A binder at this site on formylmethanofuran dehydrogenase, from Candidatus Methanollivieraceae, faces a mixed chemical problem. The target's strands present hydrophobic and aromatic side chains, while a neighboring loop carries a run of glutamates followed by glycines. One binding face must accommodate greasy surface, negative charge and bare backbone together.

Target sequence: MTFDLTIVTYEDRDIFREEDIFSESYIERAAVIELDEEEMKRYGVSEGENILLHNDDGEVVVKVKRSEEEGGGIGYMPRSPWSSILLSEETKGGILGYKHIKVNAKKTNAPVTDLKVLFK

Starting nanobody: QVQLVESGGGLVRTGGSLRLSCAASGSSFSIIMMKWYRQAPGLQREWIATIFNDGFQSYASSVEGRFTGSRENEETVYLYLNNLEPEDTAVYYCEVPDIDLKQKYWGQGTQVTVSS

In silico complex, binder last:
């Protein structure tokens, strides 16, 4: 039910350049985590379903997409408010944008976390 | 834009060990991880390991506990193959993804043959 992931964040050019971050299209591109097909089967998660990601720094609900990258225990997220809420204070200093973010994950029926909640 | 060269393959008896290496050159991007795949004759290429630049590692269940990766630096990774069995016979490839551009770069592979 609950499983561990290491998240690798990446910069997506379309997400980085988006001017309307409240648009549905932005949220659909940015509030995602990409998982390997075999990992999805192992944990009973399907593309389009939501998962709750949690660690000592924060928590966030995002939508699962299929990843082209194979690798057990690894998830890929574009750099965005959704991935940033999981970063430690040290990582938020901007030095290591590809830092490996450790989280606990579980399938949820909760909606993707509202962008307004991610801004304090 | 990266070139990859695998080496270290060879013929070994069942129960033996080998060390494979993958060397990257000419990279135009930061290499966060290097991945190992293998392909036995007539089968599809199989992912077996991912080695991150900070030492974090992930393995396919078929090799976990027997294969161990290590990363010497950003451009070089090793894969230690221990307790080899005939079923491990394959061409072993390394792959480096440019995650930002969603591009994958492959080496030409190194042959590992495990005899009874």
């Amino acid at each position: 039910m609950t499983f561990d992931l290491t998240i690798v964040t990446y910069e997506d050019r379309d997400i980085f350049r988006e001017e309307d971050i409240f648009s549905e299209s932005y949220i659909e591109r940015a509030a995602v985590i990409e998982l390997d097909e075999e990992e999805m089967k192992r944990y009973g998660v399907s593309e389009g379903e939501n998962i709750l990601l949690h660690n000592d720094d924060g928590e966030v609900v995002v939508k699962v997409k299929r990843s082209e990258e194979e690798g057990g225990g690894i998830g890929y997220m574009p750099r965005s408010p959704w991935s940033s809420i999981l970063l430690s204070e040290e990582t938020k200093g901007g030095i290591l944008g590809y830092k490996h973010i450790k989280v606990n994950a579980k399938k949820t029926n909760a909606p993707v976390t509202d962008l307004k909640v991610l801004f304090k | 834009q990266v070139q990859l060269v695998e080496s270290g393959g060879g013929l070994v008896r069942t129960g033996g060990s080998l060390r494979l290496s993958c060397a990257a050159s000419g990279s135009s991007f930061s290499i966060i991880m290097m991945k190992w795949y293998r392909q036995a004759p007539g089968l599809q290429r199989e992912w077996i390991a991912t080695i991150f630049n900070d030492g974090f590692q992930s393995y396919a269940s078929s090799v976990e506990g027997r294969f161990t990766g290590s990363r010497e630096n950003e451009e070089t990774v090793y894969l230690y193959l221990n307790n080899l069995e005939p079923e491990d016979t394959a061409v072993y490839y390394c792959e480096v993804p440019d995650i930002d551009l969603k591009q994958k770069y492959w080496g030409q592979g190194t042959q590992v043959t495990v005899s009874s």

Residues are numbered sequentially along each chain, not by an antibody scheme. All structures and binding changes here are computational predictions, not observations. Each trial mutates the working design, the best so far, and is compared with it.

## Trial 1: S58F+K104N

Problem: Is S58F+K104N predicted to bind the target more tightly or more loosely than the working design?

Solution: Neither; it is expected to bind about as well, but in a different pose. Binder S58, in CDR2, hydrogen-bonds to the target's G72 backbone, whereas F58 lies against target E11, F16 and R79. In CDR3, K104 skims the target's E68–E70 stretch, whereas N104 hydrogen-bonds to target D20 and touches F22. With the whole binder repositioned, neither mutation can be judged separately. The starting design stays.

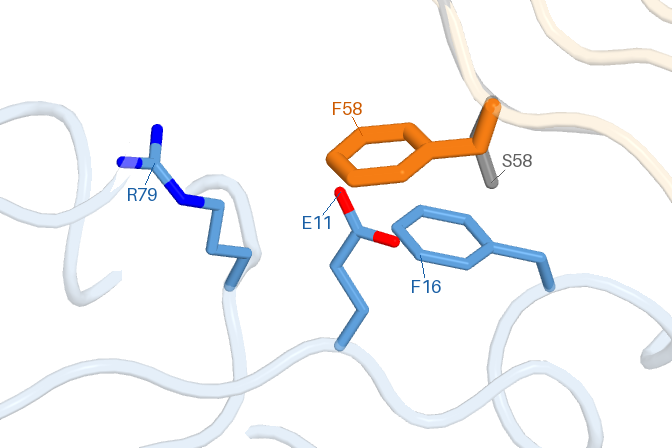
S58F with the old binder laid onto the new pose, showing the old side chain in gray, the new in orange, and target E11, F16 and R79 in blue. These views use one predicted model apiece and draw its polar contacts as dashes; the text counts only contacts that most of the models share.

## Trial 2: D100Y

Problem: With D100Y, does the binder become less sticky toward the target?

Solution: Yes, less sticky, by prediction. Binder D100, in CDR3, hydrogen-bonds to the target's E11 backbone and rests against Y98. The variant has no reliable pose, but a bulky ring plausibly cannot replace a small carboxylate beside that backbone. D100 stays.

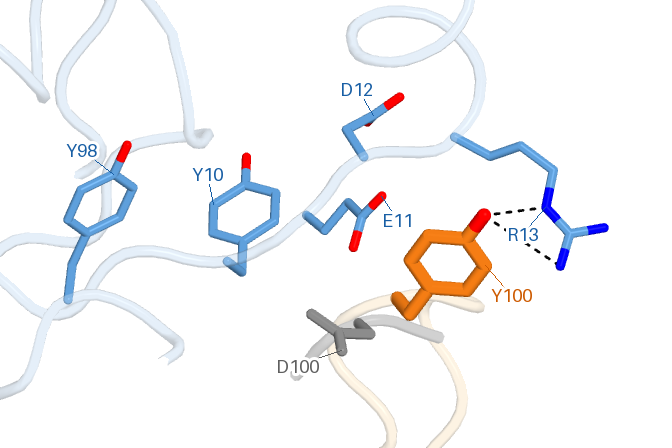
D100Y with target Y10, E11, D12, R13 and Y98.

## Trial 3: D54N+K102I

Problem: Does D54N+K102I hurt binding?

Solution: Yes, it is predicted to hurt. Binder D54, in CDR2, hydrogen-bonds to target H100, and binder K102, in CDR3, forms a salt bridge with target E34. Both charges disappear and the variant's placement is uncertain, so either loss could be responsible. Neither mutation is kept.

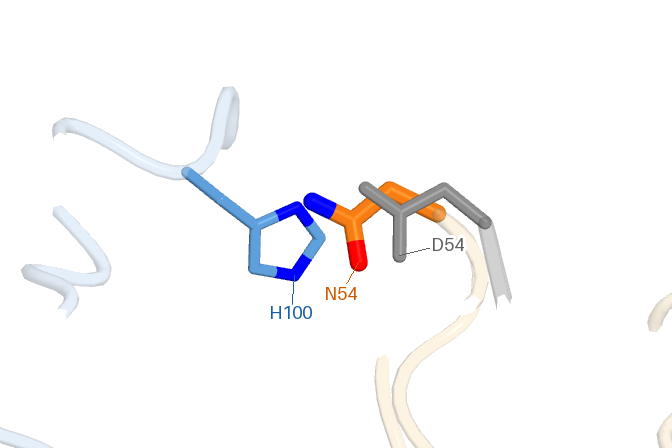
D54N near target H100, with the variant laid onto the earlier pose.

## Trial 4: K35Y+T50S

Problem: Does K35Y+T50S make the binder stickier?

Solution: No, it is modelled as less sticky. Binder K35, in CDR1, pairs with target E69 and hydrogen-bonds to the E70 backbone, while binder T50, in CDR2, leans on target I74. Tyrosine removes a positive charge beside the acidic loop, and serine removes a methyl group beside a hydrophobic residue. Either might matter, but no dependable pose emerges, and both are dropped.

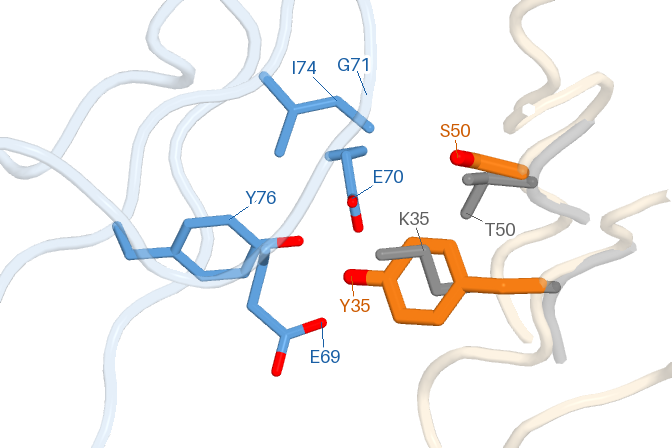
K35Y+T50S laid onto the earlier pose, with target E69, E70, G71, I74 and Y76.

## Trial 5: I99L+K102R

Problem: Briefly, what does I99L+K102R do to binding?

Solution: It improves predicted binding. In CDR3, binder L99 keeps isoleucine's contacts with target Y10 and Y76 and also reaches E69. Binder R102 stays positive but only brushes target Y10 and D12, without lysine's salt bridge to E34. Leucine's different branching may fit the tyrosines better, though the gain belongs to the pair. Both mutations enter the working design.

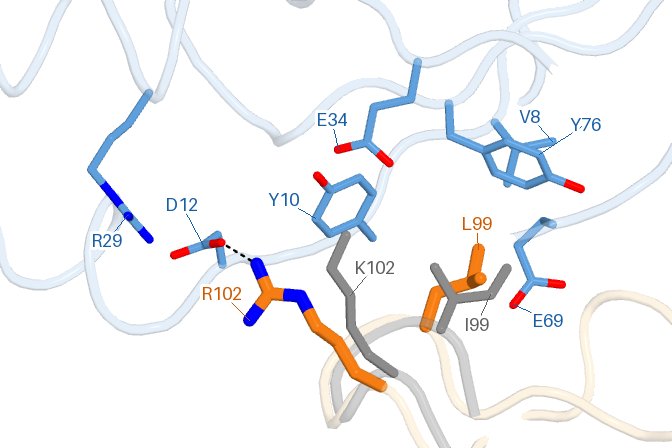
I99L+K102R with target residues including Y10, D12, E34, E69 and Y76.

## Trial 6: D54N+L99N

Problem: Is binding worse or better with D54N+L99N?

Solution: Much worse, the model predicts, and it offers no trustworthy pose. Binder L99 sits against target Y10 and Y76, where a polar amide would probably be a poor substitute. D54N again removes the charge beside target H100. It appears in trial 3 too, but never alone, so its share is unknown. The working design stands.

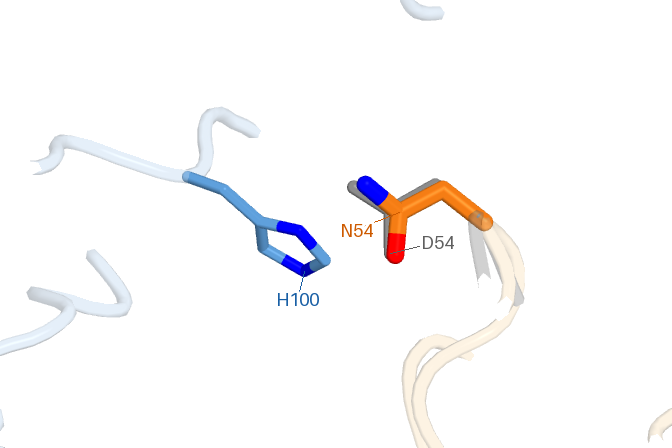
D54N beside target H100, with the variant placed on the earlier pose.

## Trial 7: S30R

Problem: Does the S30R variant bind more tightly or more loosely?

Solution: Neither; computed binding is about the same. Binder S30, in CDR1, has no lasting contact with the target, and arginine merely grazes target L96. The added charge finds no acidic partner, which may explain the indifference. S30 stays.

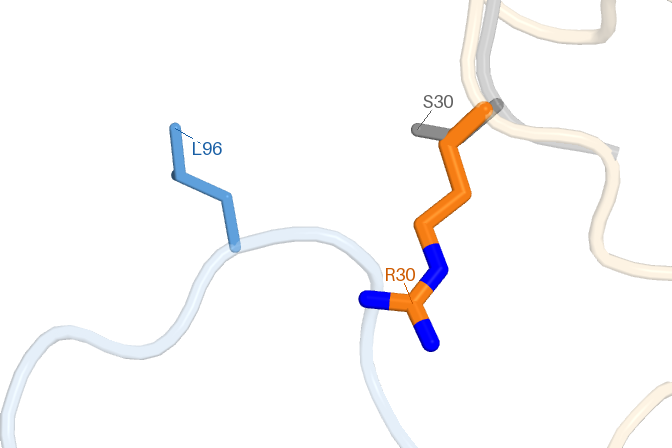
S30R with target L96.

## Trial 8: S58F+K104Y

Problem: Does the binder become less sticky with S58F+K104Y?

Solution: Yes, it is expected to be less sticky. In the working design, binder K104 forms a salt bridge with target E69 and hydrogen-bonds to the E68 backbone, while binder S58 bonds to the target's G72 backbone. Aromatic rings may suit these polar spots poorly, but the variant cannot be placed with confidence. Since S58F is tolerated with a different partner and pose in trial 1, it cannot simply take the blame. Neither mutation is kept.

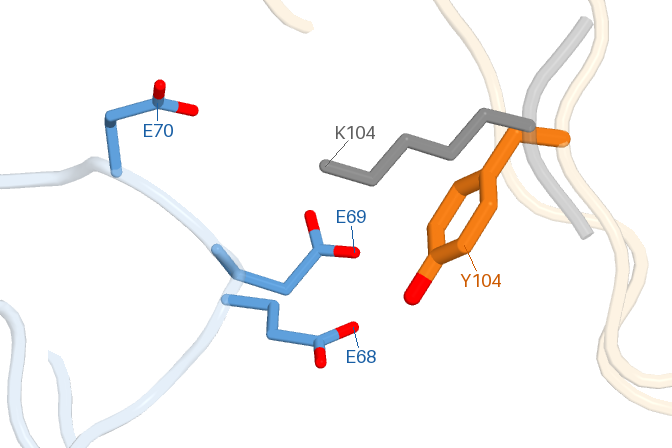
K104Y laid onto the earlier pose, with target E68, E69 and E70.

## Trial 9: F56Y

Problem: Does F56Y hurt binding?

Solution: No, predicted binding is essentially unchanged. Binder Y56, in CDR2, keeps phenylalanine's contact with target T6 and adds I74. Elsewhere, binder T50 loses target I74, and binder K35 gains a salt bridge with target E70. The ring seems to do similar work with or without a hydroxyl. F56 stays.

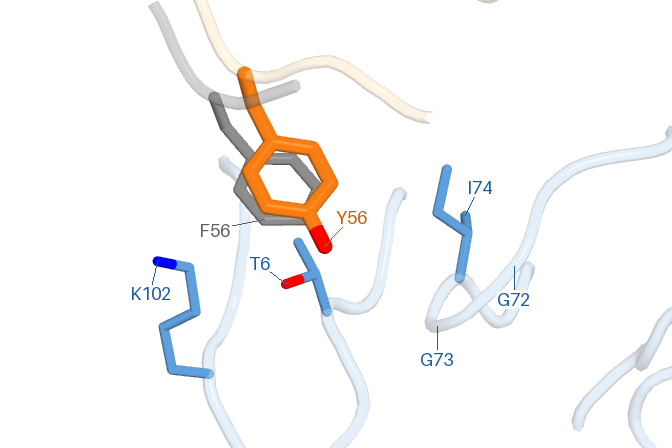
F56Y with target T6, G72, G73, I74 and K102.

## Trial 10: S58P

Problem: Does S58P make the binder stickier?

Solution: No, it is predicted to be less sticky. Serine's hydrogen bond to the target's G72 backbone gives way to faint contact with G72 and I74. Proline has no hydrogen-bond donor and restricts the binder's backbone, either of which could explain the loss. S58 stays.

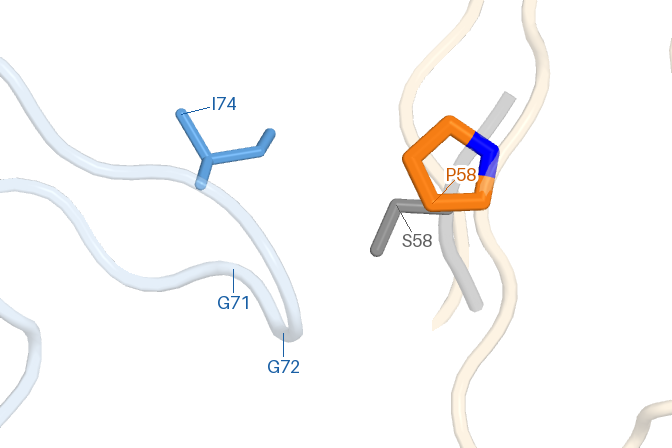
S58P with target G71, G72 and I74.

## Trial 11: S58N

Problem: In brief, how does S58N affect binding?

Solution: It has no appreciable predicted effect. Binder N58 preserves the hydrogen bond to the target's G72 backbone and also touches G71. Other contacts reshuffle: binder K35 exchanges its backbone bond to target E70 for a salt bridge, and binder F56 moves from target T6 to I74. Set beside proline, this suggests that the G72 bond matters in this pose. The working design is unchanged.

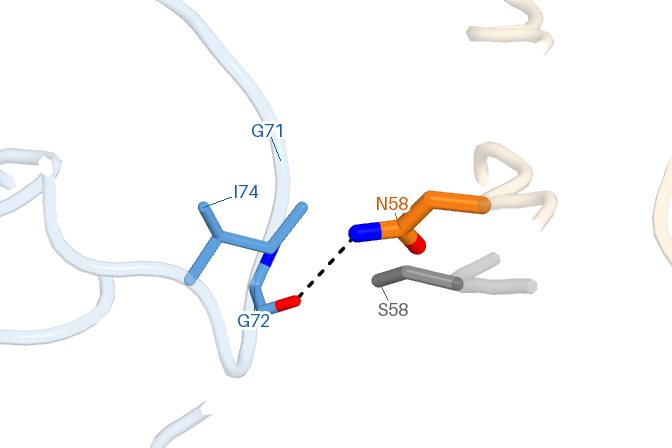
S58N with target G71, G72 and I74.

## Trial 12: F52V

Problem: Is binding to the target worse or better with F52V?

Solution: Much better, by prediction. Binder F52, in CDR2, lies against target V8 and I74, whereas valine hardly reaches I74. Binder M33 now meets target V8 and binder F56 meets I74, although binder K104 loses its bond to the target's E68 backbone. The large ring may have been keeping its neighbors from settling against the strands. F52V joins the working design.

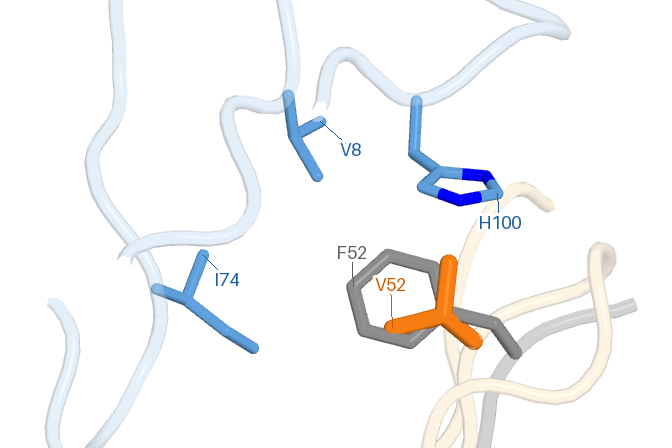
F52V with target V8, I74 and H100.

## Trial 13: S30R+S58I

Problem: Does the S30R+S58I variant bind more tightly or more loosely?

Solution: Far more loosely in the prediction, unfortunately, and with no credible pose. Binder S30 has no regular target partner to lose, but isoleucine at 58 removes the hydroxyl facing the target's G72 backbone. That makes S58I the likelier suspect, though this trial cannot separate them. Both are dropped.

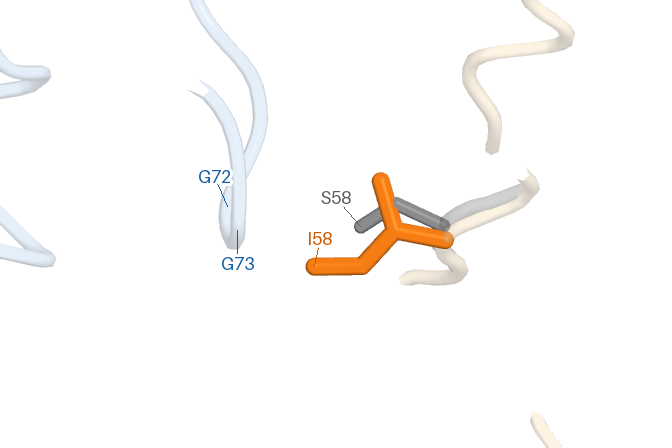
S58I laid onto the earlier pose, with target G72 and G73.

## Trial 14: S30R

Problem: With S30R alone, now alongside V52, does the binder become less sticky?

Solution: No, it is modelled as about equally sticky. Once more, arginine just skims target L96, where serine makes no consistent contact. S30R by itself therefore does not account for trial 13. It is not kept.

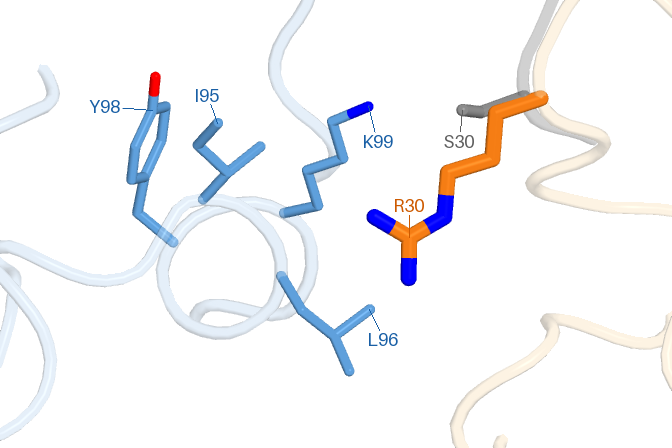
S30R with target I95, L96, Y98 and K99.

## Trial 15: S58I

Problem: Does S58I alone hurt binding?

Solution: Yes, it hurts predicted binding, though less than when paired with S30R. Binder I58 contacts target G73 and I74 but loses the G72 hydrogen bond. Binder M33 also leaves target V8, and binder D100 shifts its backbone bond from target E11 to R13, approaching the negative D12. The new hydrophobic contact apparently fails to repay these changes. S58 stays.

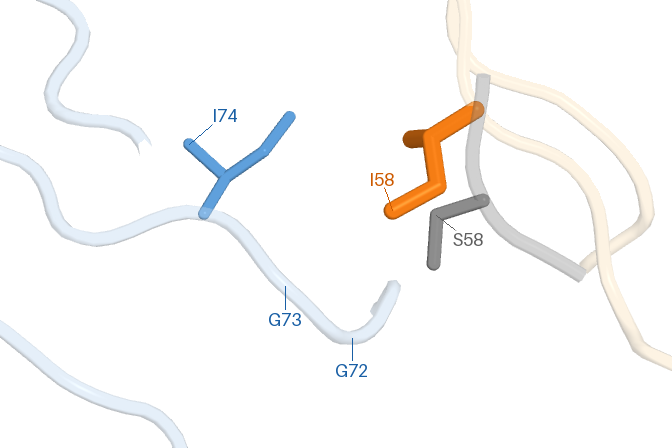
S58I with target G72, G73 and I74.

## Trial 16: S30R+M34L

Problem: Does S30R+M34L make the binder stickier?

Solution: No, it is predicted to be far less sticky. Neither CDR1 position holds a sustained target contact before or after, so the contacts do not explain this. Because S30R alone is neutral, suspicion falls on M34L or the combination. Binder M34 may support the loop from within. Neither mutation is kept.

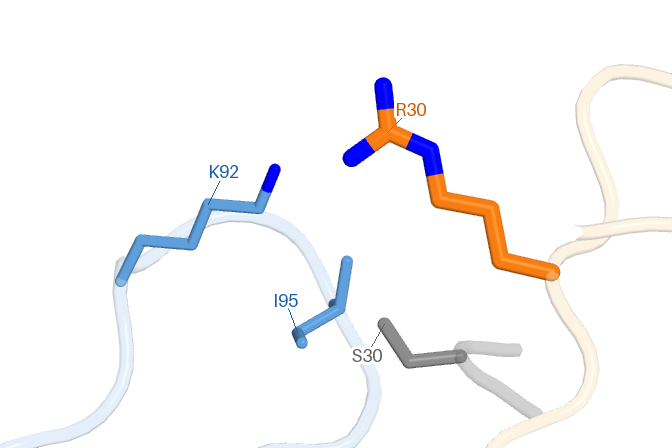
S30R near target K92 and I95, with the old binder laid onto the new pose.

## Trial 17: V52F+Q57T

Problem: Briefly, what does V52F+Q57T do to binding?

Solution: It greatly impairs predicted binding. The restored binder F52 contacts target V8, I74 and H100, far more surface than valine reaches, but binder M33 loses V8. Position 57, also in CDR2, stays clear of the target as either residue. This mirrors trial 12 and points to the ring, although Q57T may contribute. The working design stands.

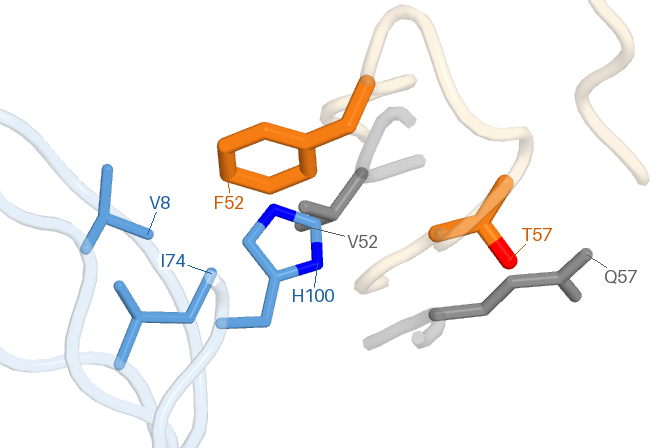
V52F+Q57T with target V8, I74 and H100.

## What this target wants

The best design overall comes from trial 12 and carries F52V+I99L+K102R. Its predicted binding is far better than the start's, with moderate confidence in the interface.

Final nanobody: QVQLVESGGGLVRTGGSLRLSCAASGSSFSIIMMKWYRQAPGLQREWIATIVNDGFQSYASSVEGRFTGSRENEETVYLYLNNLEPEDTAVYYCEVPDLDLRQKYWGQGTQVTVSS

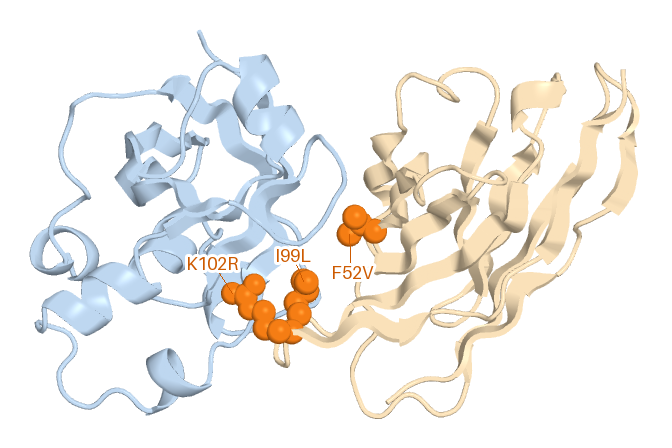
The final complex, with the target in pale blue, the binder in pale orange, and side chains differing from the start as orange spheres.

On the strands, the predictions favor hydrophobic contact without crowding. A small valine at binder position 52 accompanies M33 against target V8 and Y76, and T50 and an aromatic residue at 56 against target I74. Binder L99 covers target Y10 and Y76.

At the acidic loop, the favored design has positive charge: binder K35 and K104 both pair with target E69, while framework W47 rests against target E70 and G71. Binder R102, in this final model, bridges to target E34 and hydrogen-bonds to Y10. Small polar side chains complete the interface, with serine or asparagine at binder 58 for the target's G72 backbone, binder D100 for the target's E11 backbone, and binder D54 for target H100.

The predictions argue against phenylalanine at binder 52, proline or isoleucine at 58, and tyrosine at 100, and they show no gain from arginine at 30. More tentatively, since these mutations come only in pairs, they discourage removing the binder's charges at 35, 54, 102 or 104, making 99 polar, or altering M34.